# Fitting an antibody to the strands of a gp18 domain

A phenylalanine on a β-strand marked this site, offering a broad nonpolar ring for a binder to cover. It belonged to the target, a cyanophage baseplate Pam3 plug gp18 domain-containing protein from Enterobacterales. All structures here were modeled, and the binding effects estimated from them have not been tested experimentally.

Target: MPLSRGSAYCRFRIQLGDHYLVIRLRWLTLYGYFCVDIHEQGQPVACGRALHPGVDLLAGLNNNLGKLVLRGATPTISNLGVDNKLEWIPNE

Starting antibody Fv: VH: EVQLVQSGAEVKKPGESLKISCKGSGYDFKNYAIGWVRQMPGKGLEWMGYIFTLLNFERYSEKFKVQVTISADKSISTAYLQWSSLKASDTAMYYCARSLEEFSTATEMAVWGQGTLVTVSS VL: DIVMTQTPLSLSVTPGQPASISCRSSQSVELNDGFIYLHWYLQKPGQSPQLLIYEGSNRVSGVPDRFSGSGSGTDFTLKISRVEAEDVGVYYCMQGKSTPHTFGQGTKVEIK

Predicted starting complex, target first:
């Protein structure tokens, strides 16, 4: 069903220590939030994760990358990176 | 055409705050990373950190992490470098630079601002 | 931190002659993603730095083909096949593999 698909919003690469991740954001118009897919070197790390404040996008993954968390207001297309920020908390 | 234009030279005293700016034009500002580089008088280049403005995502060199704040305002296509309390050792030229590619945090810096000379003396 | 060591620190070159600058890193600047995180910059006198070579060997658009980069792992070289007066300045290598990103000390190139 096309209604359960997100619209592609962007795809970008970020550096977490010695790791480069490709992150794809999709906006789920019906539900009003971003869905996140994460790959490293073409391999999936996480798929279909909701971009909600305080939620660790790397949670439950055995990769020792630490936590990747959005802080601030619930993200929308208009406020992304304005009223919120992506934060990486490396493992100690 | 792609340009980064930095705010003008500053002369400050120790203990004062300062916020210098880097305004981008000719491209979609939110899609690129902006890095900051320090050059002390007569010295080489030092990477300070960057901001990937799409996600307001920042990385700092540990050397600078508690000394400066990197930020951006997408609505006016401007990145900032800010001190809460300047020291004489902060006297340097400060450059901003944009990543080569869209949608990538910069490991290379392709487009450079003209630099902002900051002088801190009593 | 990855330490980047350039040699020589200074070159004085007759116009039209080749120049070669070495950059060695304390760790490999390659990752298993197939990318080389080593870049070369030129800072001409009184100017901002400019990117010449990215990812070891790729020339930025508009950079003359007399500039070439080569190397892998920890050992990289920038070559200028025929030095011209406009090539004077300080050349820096830089790694982007690990934060903090780090520059070499610079190599000053002059015309004699």
């Amino acid at each position: 069903m096309p209604l359960s698909r997100g619209s592609a919003y962007c795809r970008f690469r970020i550096q977490l220590g010695d790791h480069y991740l490709v992150i794809r954001l999709r906006w789920l118009t019906l539900y009003g939030y971003f869905c996140v897919d994460i790959h490293e070197q073409g391999q999936p790390v996480a798929c279909g994760r909701a971009l909600h404040p305080g939620v660790d996008l790397l949670a439950g993954l055995n990769n020792n990358l630490g936590k990747l968390v959005l802080r601030g207001a619930t993200p929308t297309i208009s406020n992304l990176g304005v009223d919120n920020k992506l934060e990486w908390i490396p493992n100690e | 055409e792609v340009q980064l234009v930095q705010s003008g030279a500053e002369v400050k005293k120790p203990g004062e705050s300062l916020k210098i700016s880097c305004k981008g034009s000719g491209y979609d500002f939110k899609n690129y990373a902006i890095g900051w580089v320090r050059q002390m008088p007569g010295k080489g280049l030092e990477w300070m950190g960057y901001i990937f403005t799409l996600l307001n995502f920042e990385r700092y060199s540990e050397k600078f992490k508690v000394q400066v704040t990197i930020s951006a305002d997408k609505s006016i296509s401007t990145a900032y470098l800010q001190w809460s309390s300047l020291k004489a050792s902060d006297t340097a030229m400060y450059y901003c630079a944009r990543s080569l590619e869209e949608f990538s945090t910069a490991t290379e810096m392709a487009v450079w601002g003209q630099g902002t000379l900051v002088t801190v003396s009593s | 931190d990855i330490v980047m060591t350039q040699t020589p620190l200074s070159l004085s070159v007759t116009p039209g002659q080749p120049a070669s600058i070495s950059c060695r890193s304390s760790q490999s600047v390659e990752l298993n993603d197939g990318f080389i995180y080593l870049h070369w910059y030129l800072q001409k006198p009184g100017q901002s730095p400019q990117l010449l070579i990215y990812e070891g060997s790729n020339r930025v658009s508009g950079v003359p083909d007399r500039f070439s980069g080569s190397g892998s792992g920890t050992d990289f070289t920038l070559k200028i096949s025929r030095v011209e007066a406009e090539d004077v300045g300080v050349y820096y290598c830089m790694q982007g593999k690990s934060t903090p990103h780090t520059f070499g000390q610079g190599t000053k190139v002059e015309i004699k």

Numbering runs sequentially along each chain. Binder residues carry a VH or VL label, and unlabeled ones are the target's.

That phenylalanine, Phe12, formed a hydrophobic surface with Ile14, Leu16, Leu80, Leu86 and Trp88, which VH covered. VL met a more polar patch around Gln15, Asp18 and Tyr20.

## The Tyr20 patch and the hydrophobic surface

Step 1, threonine in place of VL Gly96, was predicted to be beneficial and entered the parent sequence, the running best on which each step was built. The position kept its backbone hydrogen bonds to Gln15 and Tyr20, while VH Ala106 settled against Tyr20. Threonine is less flexible than glycine and may have steadied the loop.

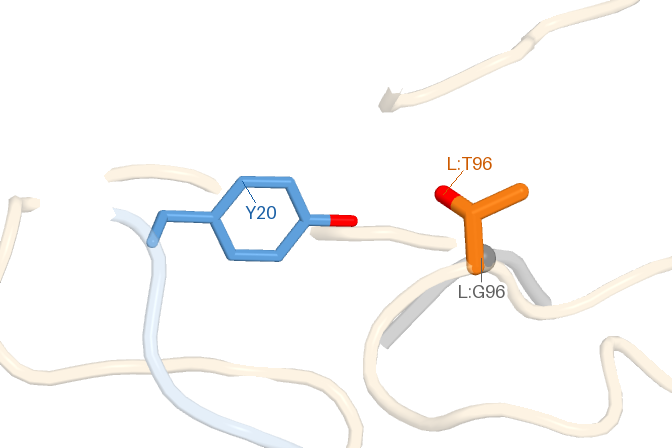
Threonine in place of VL Gly96 beside Tyr20, with the old side chain gray, the new one orange and the target blue. In every panel, a dashed line is a polar contact in that particular model; the text counts only contacts that most of the models share.

Step 2 combined leucine in place of VH Phe57, phenylalanine in place of VL Tyr37 and asparagine in place of VL Thr96. The set was predicted to be strongly deleterious and was dropped. No reliable binding pose emerged. VH Phe57 had lain against Ile14, Leu86 and Trp88, a space leucine might underfill, though its effect was not isolated.

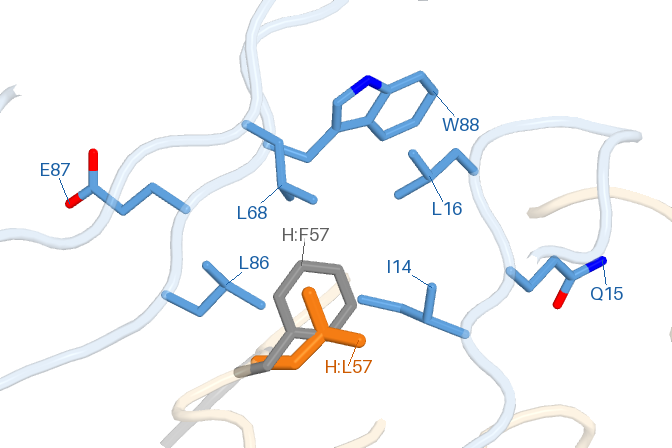
Leucine in place of VH Phe57, overlaid on the parent's pose near Ile14, Leu86 and Trp88.

In step 3, serine in place of VH Leu54, glutamine in place of VH Leu55 and serine in place of VL Asn32 were predicted to be highly deleterious. The complex could not be modeled with confidence. In the parent sequence, VH Leu54 touched Cys10 and VH Leu55 nestled among Phe12, Leu80 and Leu86, so polar replacements probably suited this greasy surface poorly.

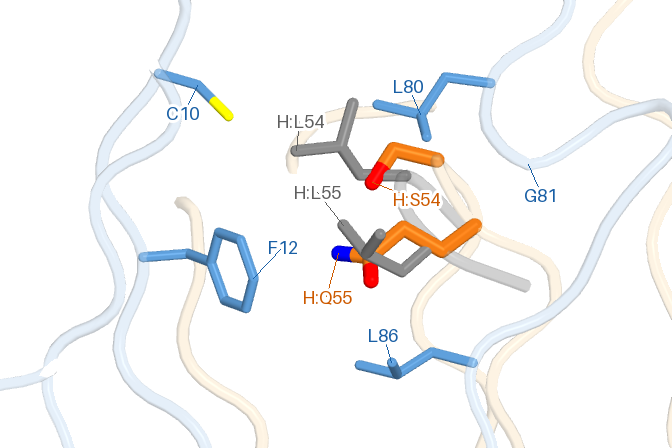
Serine in place of VH Leu54 and glutamine in place of VH Leu55, overlaid on the parent's pose near Cys10, Phe12 and Leu86.

Step 4 brought methionine in place of VH Leu55, threonine in place of VH Phe57 and glutamine in place of VH Ser104. The prediction was severely deleterious, with the pose uncertain. VH Ser104 had only grazed Arg13, making disruption of the two hydrophobic positions the likelier cause.

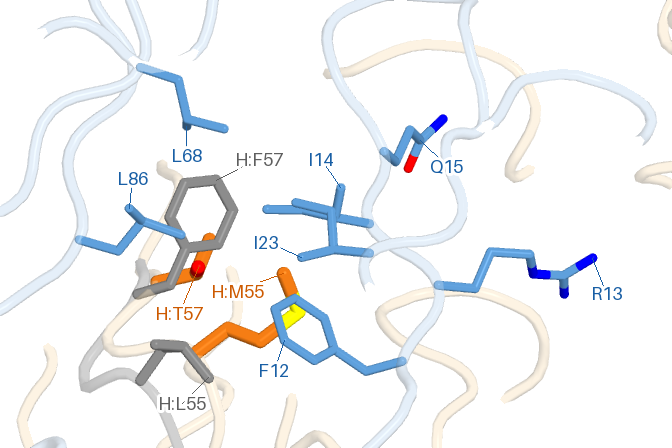
Methionine in place of VH Leu55 and threonine in place of VH Phe57, overlaid on the parent's pose near Phe12, Ile14 and Leu86.

## The strand edge at Arg13

Arginine in place of VH Thr105, alone in step 5, was predicted to be strongly deleterious. Threonine had paired backbones with Arg13, touched Ile14 and hydrogen-bonded to the Gln15 backbone. The variant had no dependable pose, perhaps because a long, positive side chain fitted badly so close to the strand and to Arg13.

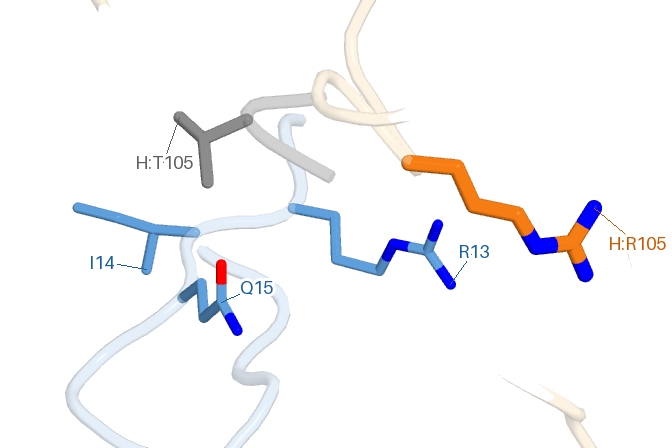
Arginine in place of VH Thr105, overlaid on the parent's pose beside Arg13, Ile14 and Gln15.

Step 6 introduced isoleucine in place of VH Leu55, aspartate in place of VH Ser104 and arginine in place of VL Lys97. Predicted to be beneficial together, all three were kept. Isoleucine preserved leucine's contacts, aspartate formed a salt bridge with Arg13, and arginine reached Asp18, bonding to its backbone. Elsewhere, VH Leu54 met Phe12 and VL Tyr37 bonded to Arg13, while VH Thr105 released Gln15 and VL Leu31 left Tyr20. Better charge matching plausibly helped, but no single edit could be credited.

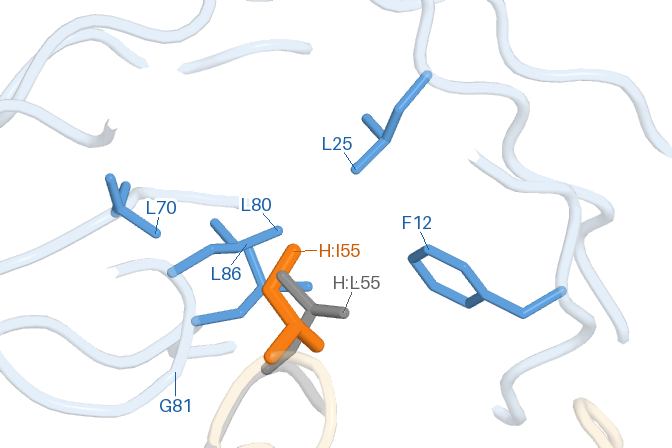
Isoleucine in place of VH Leu55 among Phe12, Leu80 and Leu86.

For step 7, leucine in place of VH Ile55, asparagine in place of VH Phe103 and isoleucine in place of VL Phe35 were predicted to be neutral, leaving the parent sequence unchanged. All three positions held their contacts. Even asparagine touched Phe12 and paired with the Arg13 backbone, suggesting that VH position 103 did not need a ring.

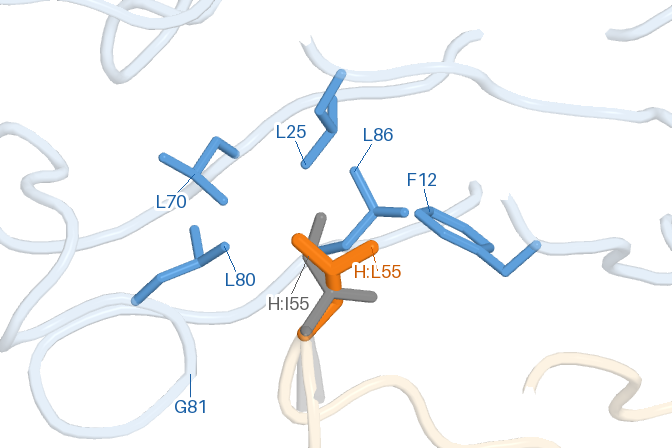
Leucine in place of VH Ile55 near Phe12, Leu80 and Leu86.

Step 8 paired methionine in place of VH Phe103 with phenylalanine in place of VL Tyr37. The pair was predicted to be beneficial and carried forward. Methionine retained the contacts with Phe12 and Arg13. Lacking a hydroxyl, VL Phe37 lost the bond to Arg13 but stayed against Tyr20. VH Asp104 traded its salt bridge for packing and a hydrogen bond with Tyr20, which may have outweighed contacts lost by VL Thr96 and VL Arg97.

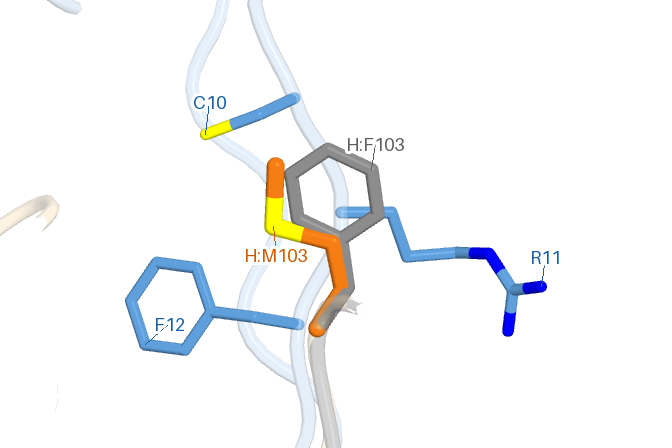
Methionine in place of VH Phe103 beside Cys10, Arg11 and Phe12.

## The rim, from Asp18 to Trp88

Asparagine in place of VL Arg97 was predicted to be deleterious in step 9 and was discarded. The backbone bond to Gln15 survived, but the bond to the Asp18 backbone disappeared, presumably because asparagine could not reach as far.

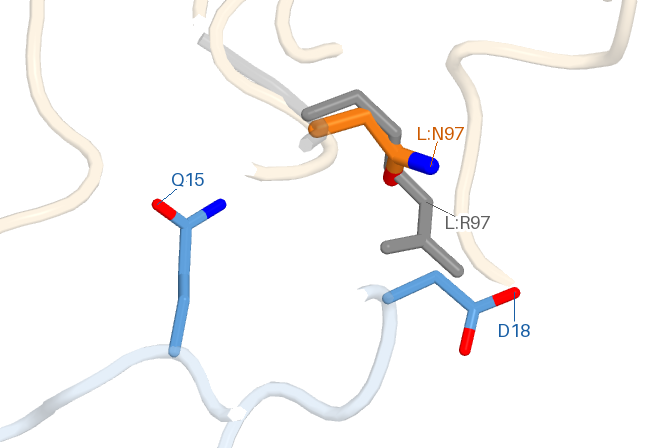
Asparagine in place of VL Arg97 near Gln15 and Asp18.

Step 10, tyrosine in place of VL Leu31 with alanine in place of VL Gly56, was predicted to be neutral and was not retained. Tyrosine touched Tyr20 as leucine had, adding contact with Gln41 and a hydrogen bond to Glu40. VL position 56 had no lasting target contact either way. The added contacts brought no evident benefit.

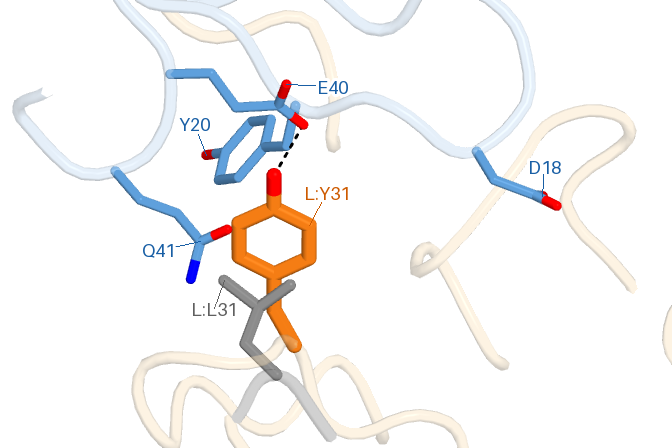
Tyrosine in place of VL Leu31 near Tyr20, Glu40 and Gln41.

With tryptophan in place of VH Arg59 and tyrosine in place of VL Thr96, step 11 was predicted to be neutral, so the parent sequence stood. Tryptophan extended from Trp88 to Pro90, and VL Tyr96 regained a backbone bond to Tyr20. Meanwhile VH Asp104 left Tyr20 for its Arg13 salt bridge and VH Leu54 lost Phe12, so gains and losses may have canceled.

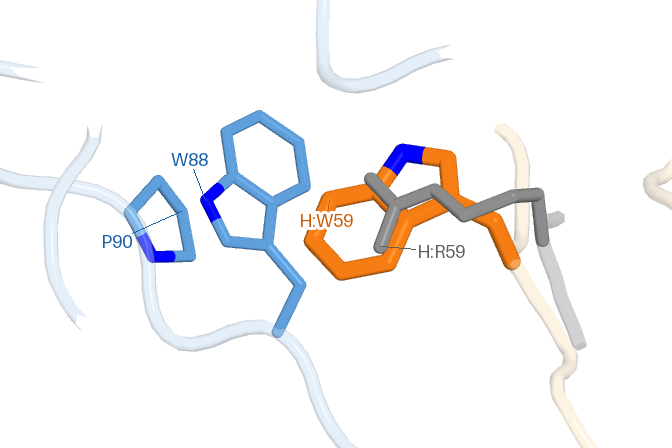
Tryptophan in place of VH Arg59 beside Trp88 and Pro90.

Step 12 put leucine in place of VH Ile55 and valine in place of VL Thr99, a combination predicted to be deleterious and set aside. Leucine kept isoleucine's partners, and valine still touched Gln15. VH Leu54 lost Phe12, but hydrogen bonds appeared elsewhere, so the contacts gave no clear explanation.

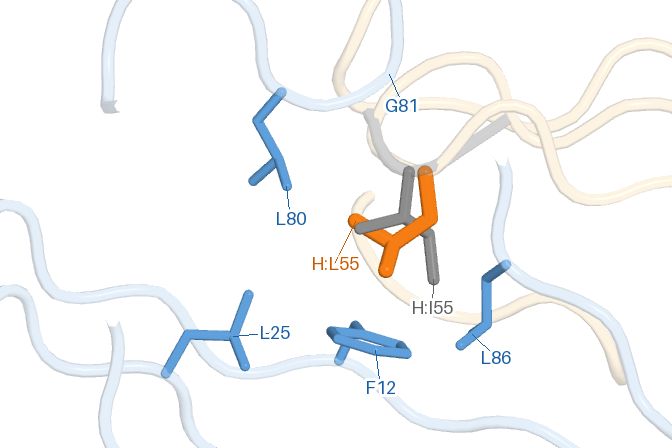
Leucine in place of VH Ile55 with Phe12, Leu25, Leu80 and Leu86.

## Around the Leu80 loop

Step 13 joined phenylalanine in place of VH Asn56, tyrosine in place of VH Asp104 and asparagine in place of VL Arg97. It was predicted to be severely deleterious and yielded no trustworthy pose. The old side chains had bonded to the Asn84 backbone, Tyr20 and the Asp18 backbone, respectively. The VL edit had been unfavorable alone, and the two bulky rings may have compounded it.

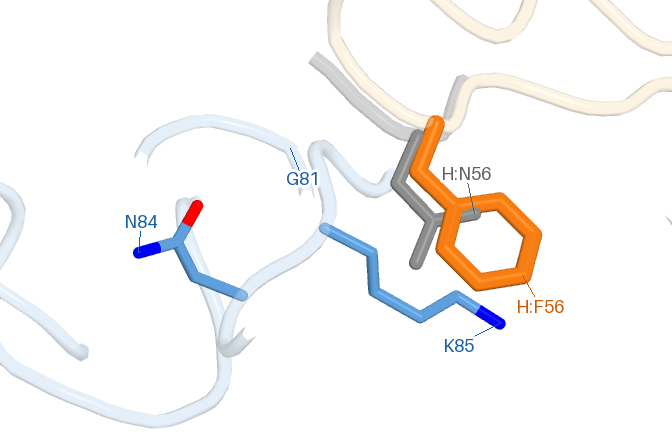
Phenylalanine in place of VH Asn56, overlaid on the parent's pose near Gly81, Asn84 and Lys85.

In step 14, phenylalanine in place of VH Leu54 and alanine in place of VH Glu108 were predicted to be beneficial, and both joined the parent sequence. Where leucine had touched Phe12, the ring spanned Cys10, Phe12 and Leu80, and VH Phe52 gained Ile14. Broader hydrophobic coverage was a plausible reason, although removing the glutamate, which had no stable target contact, could also have contributed.

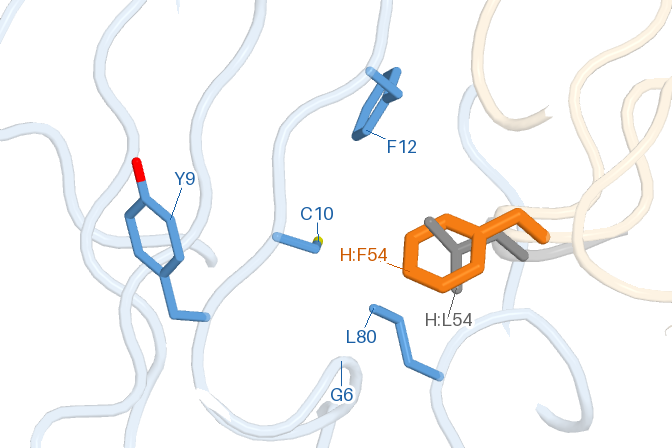
Phenylalanine in place of VH Leu54 among Cys10, Phe12 and Leu80.

Tyrosine in place of VH Asn56, step 15, was predicted to be neutral and was not adopted. It still lay against Gly81 and Lys85, exchanging the bond to Asn84 for backbone pairing with Leu86. An aromatic ring apparently fitted here, making this position a weaker suspect for step 13.

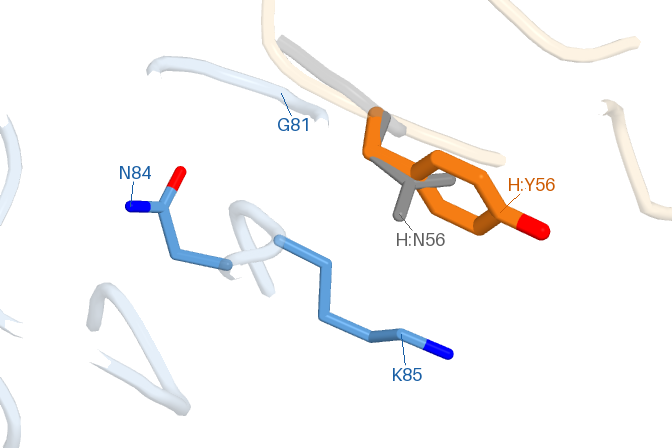
Tyrosine in place of VH Asn56 near Gly81, Asn84 and Lys85.

## Between Arg13 and Tyr20

Step 16, tyrosine in place of VL Phe37, was predicted to be deleterious, and phenylalanine stayed. Both rings touched Tyr20, but with the hydroxyl present, VH Asp104 stopped packing there and VL Ser98 lost its bond to Asp18. Salt bridges from VH Asp104 and VL Asp33 to Arg13 seemingly failed to compensate. This reversal suggested that VL Phe37 had contributed in step 8.

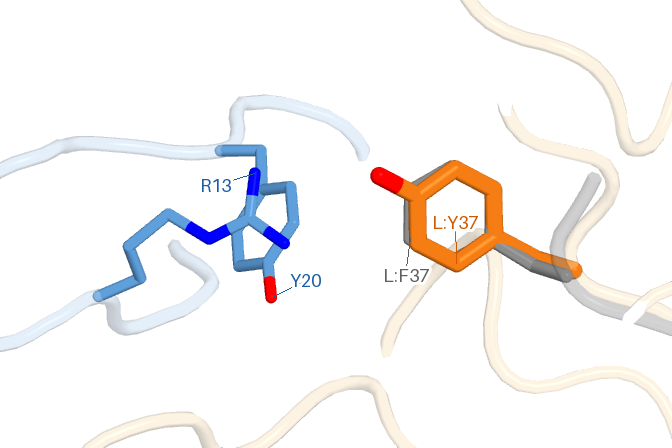
Tyrosine in place of VL Phe37 beside Arg13 and Tyr20.

## The whole interface

The best design came from step 14 and was predicted to bind far better than the start. It carried the new VH residues Phe54, Ile55, Met103, Asp104 and Ala108, and the new VL residues Phe37, Thr96 and Arg97.

Final design: VH: EVQLVQSGAEVKKPGESLKISCKGSGYDFKNYAIGWVRQMPGKGLEWMGYIFTFINFERYSEKFKVQVTISADKSISTAYLQWSSLKASDTAMYYCARSLEEMDTATAMAVWGQGTLVTVSS VL: DIVMTQTPLSLSVTPGQPASISCRSSQSVELNDGFIFLHWYLQKPGQSPQLLIYEGSNRVSGVPDRFSGSGSGTDFTLKISRVEAEDVGVYYCMQTRSTPHTFGQGTKVEIK

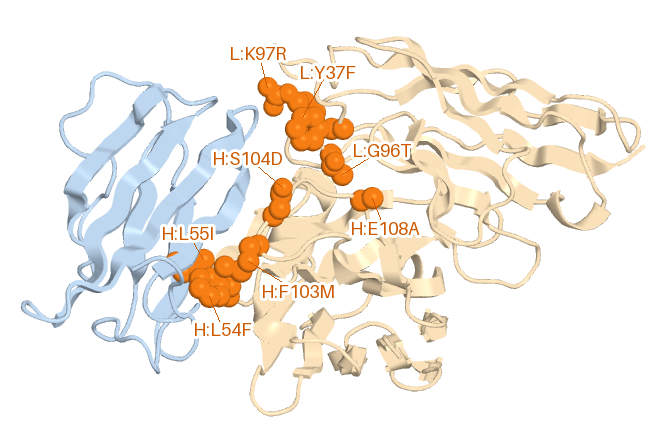
The final complex, with the target pale blue, the binder pale orange and side chains differing from the start as orange spheres.

The predictions favored hydrophobic cover over Phe12, Leu80, Leu86 and Trp88, with aromatic rings at VH 52, 54 and 57 and a branched aliphatic side chain at VH 55. Along Arg13, they favored backbone pairing through VH 103 and a compact VH Thr105, with aspartate between them. On the polar patch, single edits supported phenylalanine at VL 37 against Tyr20 and a long arginine at VL 97 reaching Asp18.

They disfavored arginine at VH 105, tyrosine at VL 37, asparagine at VL 97, and combinations that made VH 54 and 55 polar or removed the ring at VH 57. Extra rim contacts or salt bridges to Arg13 were not enough on their own to improve predicted binding.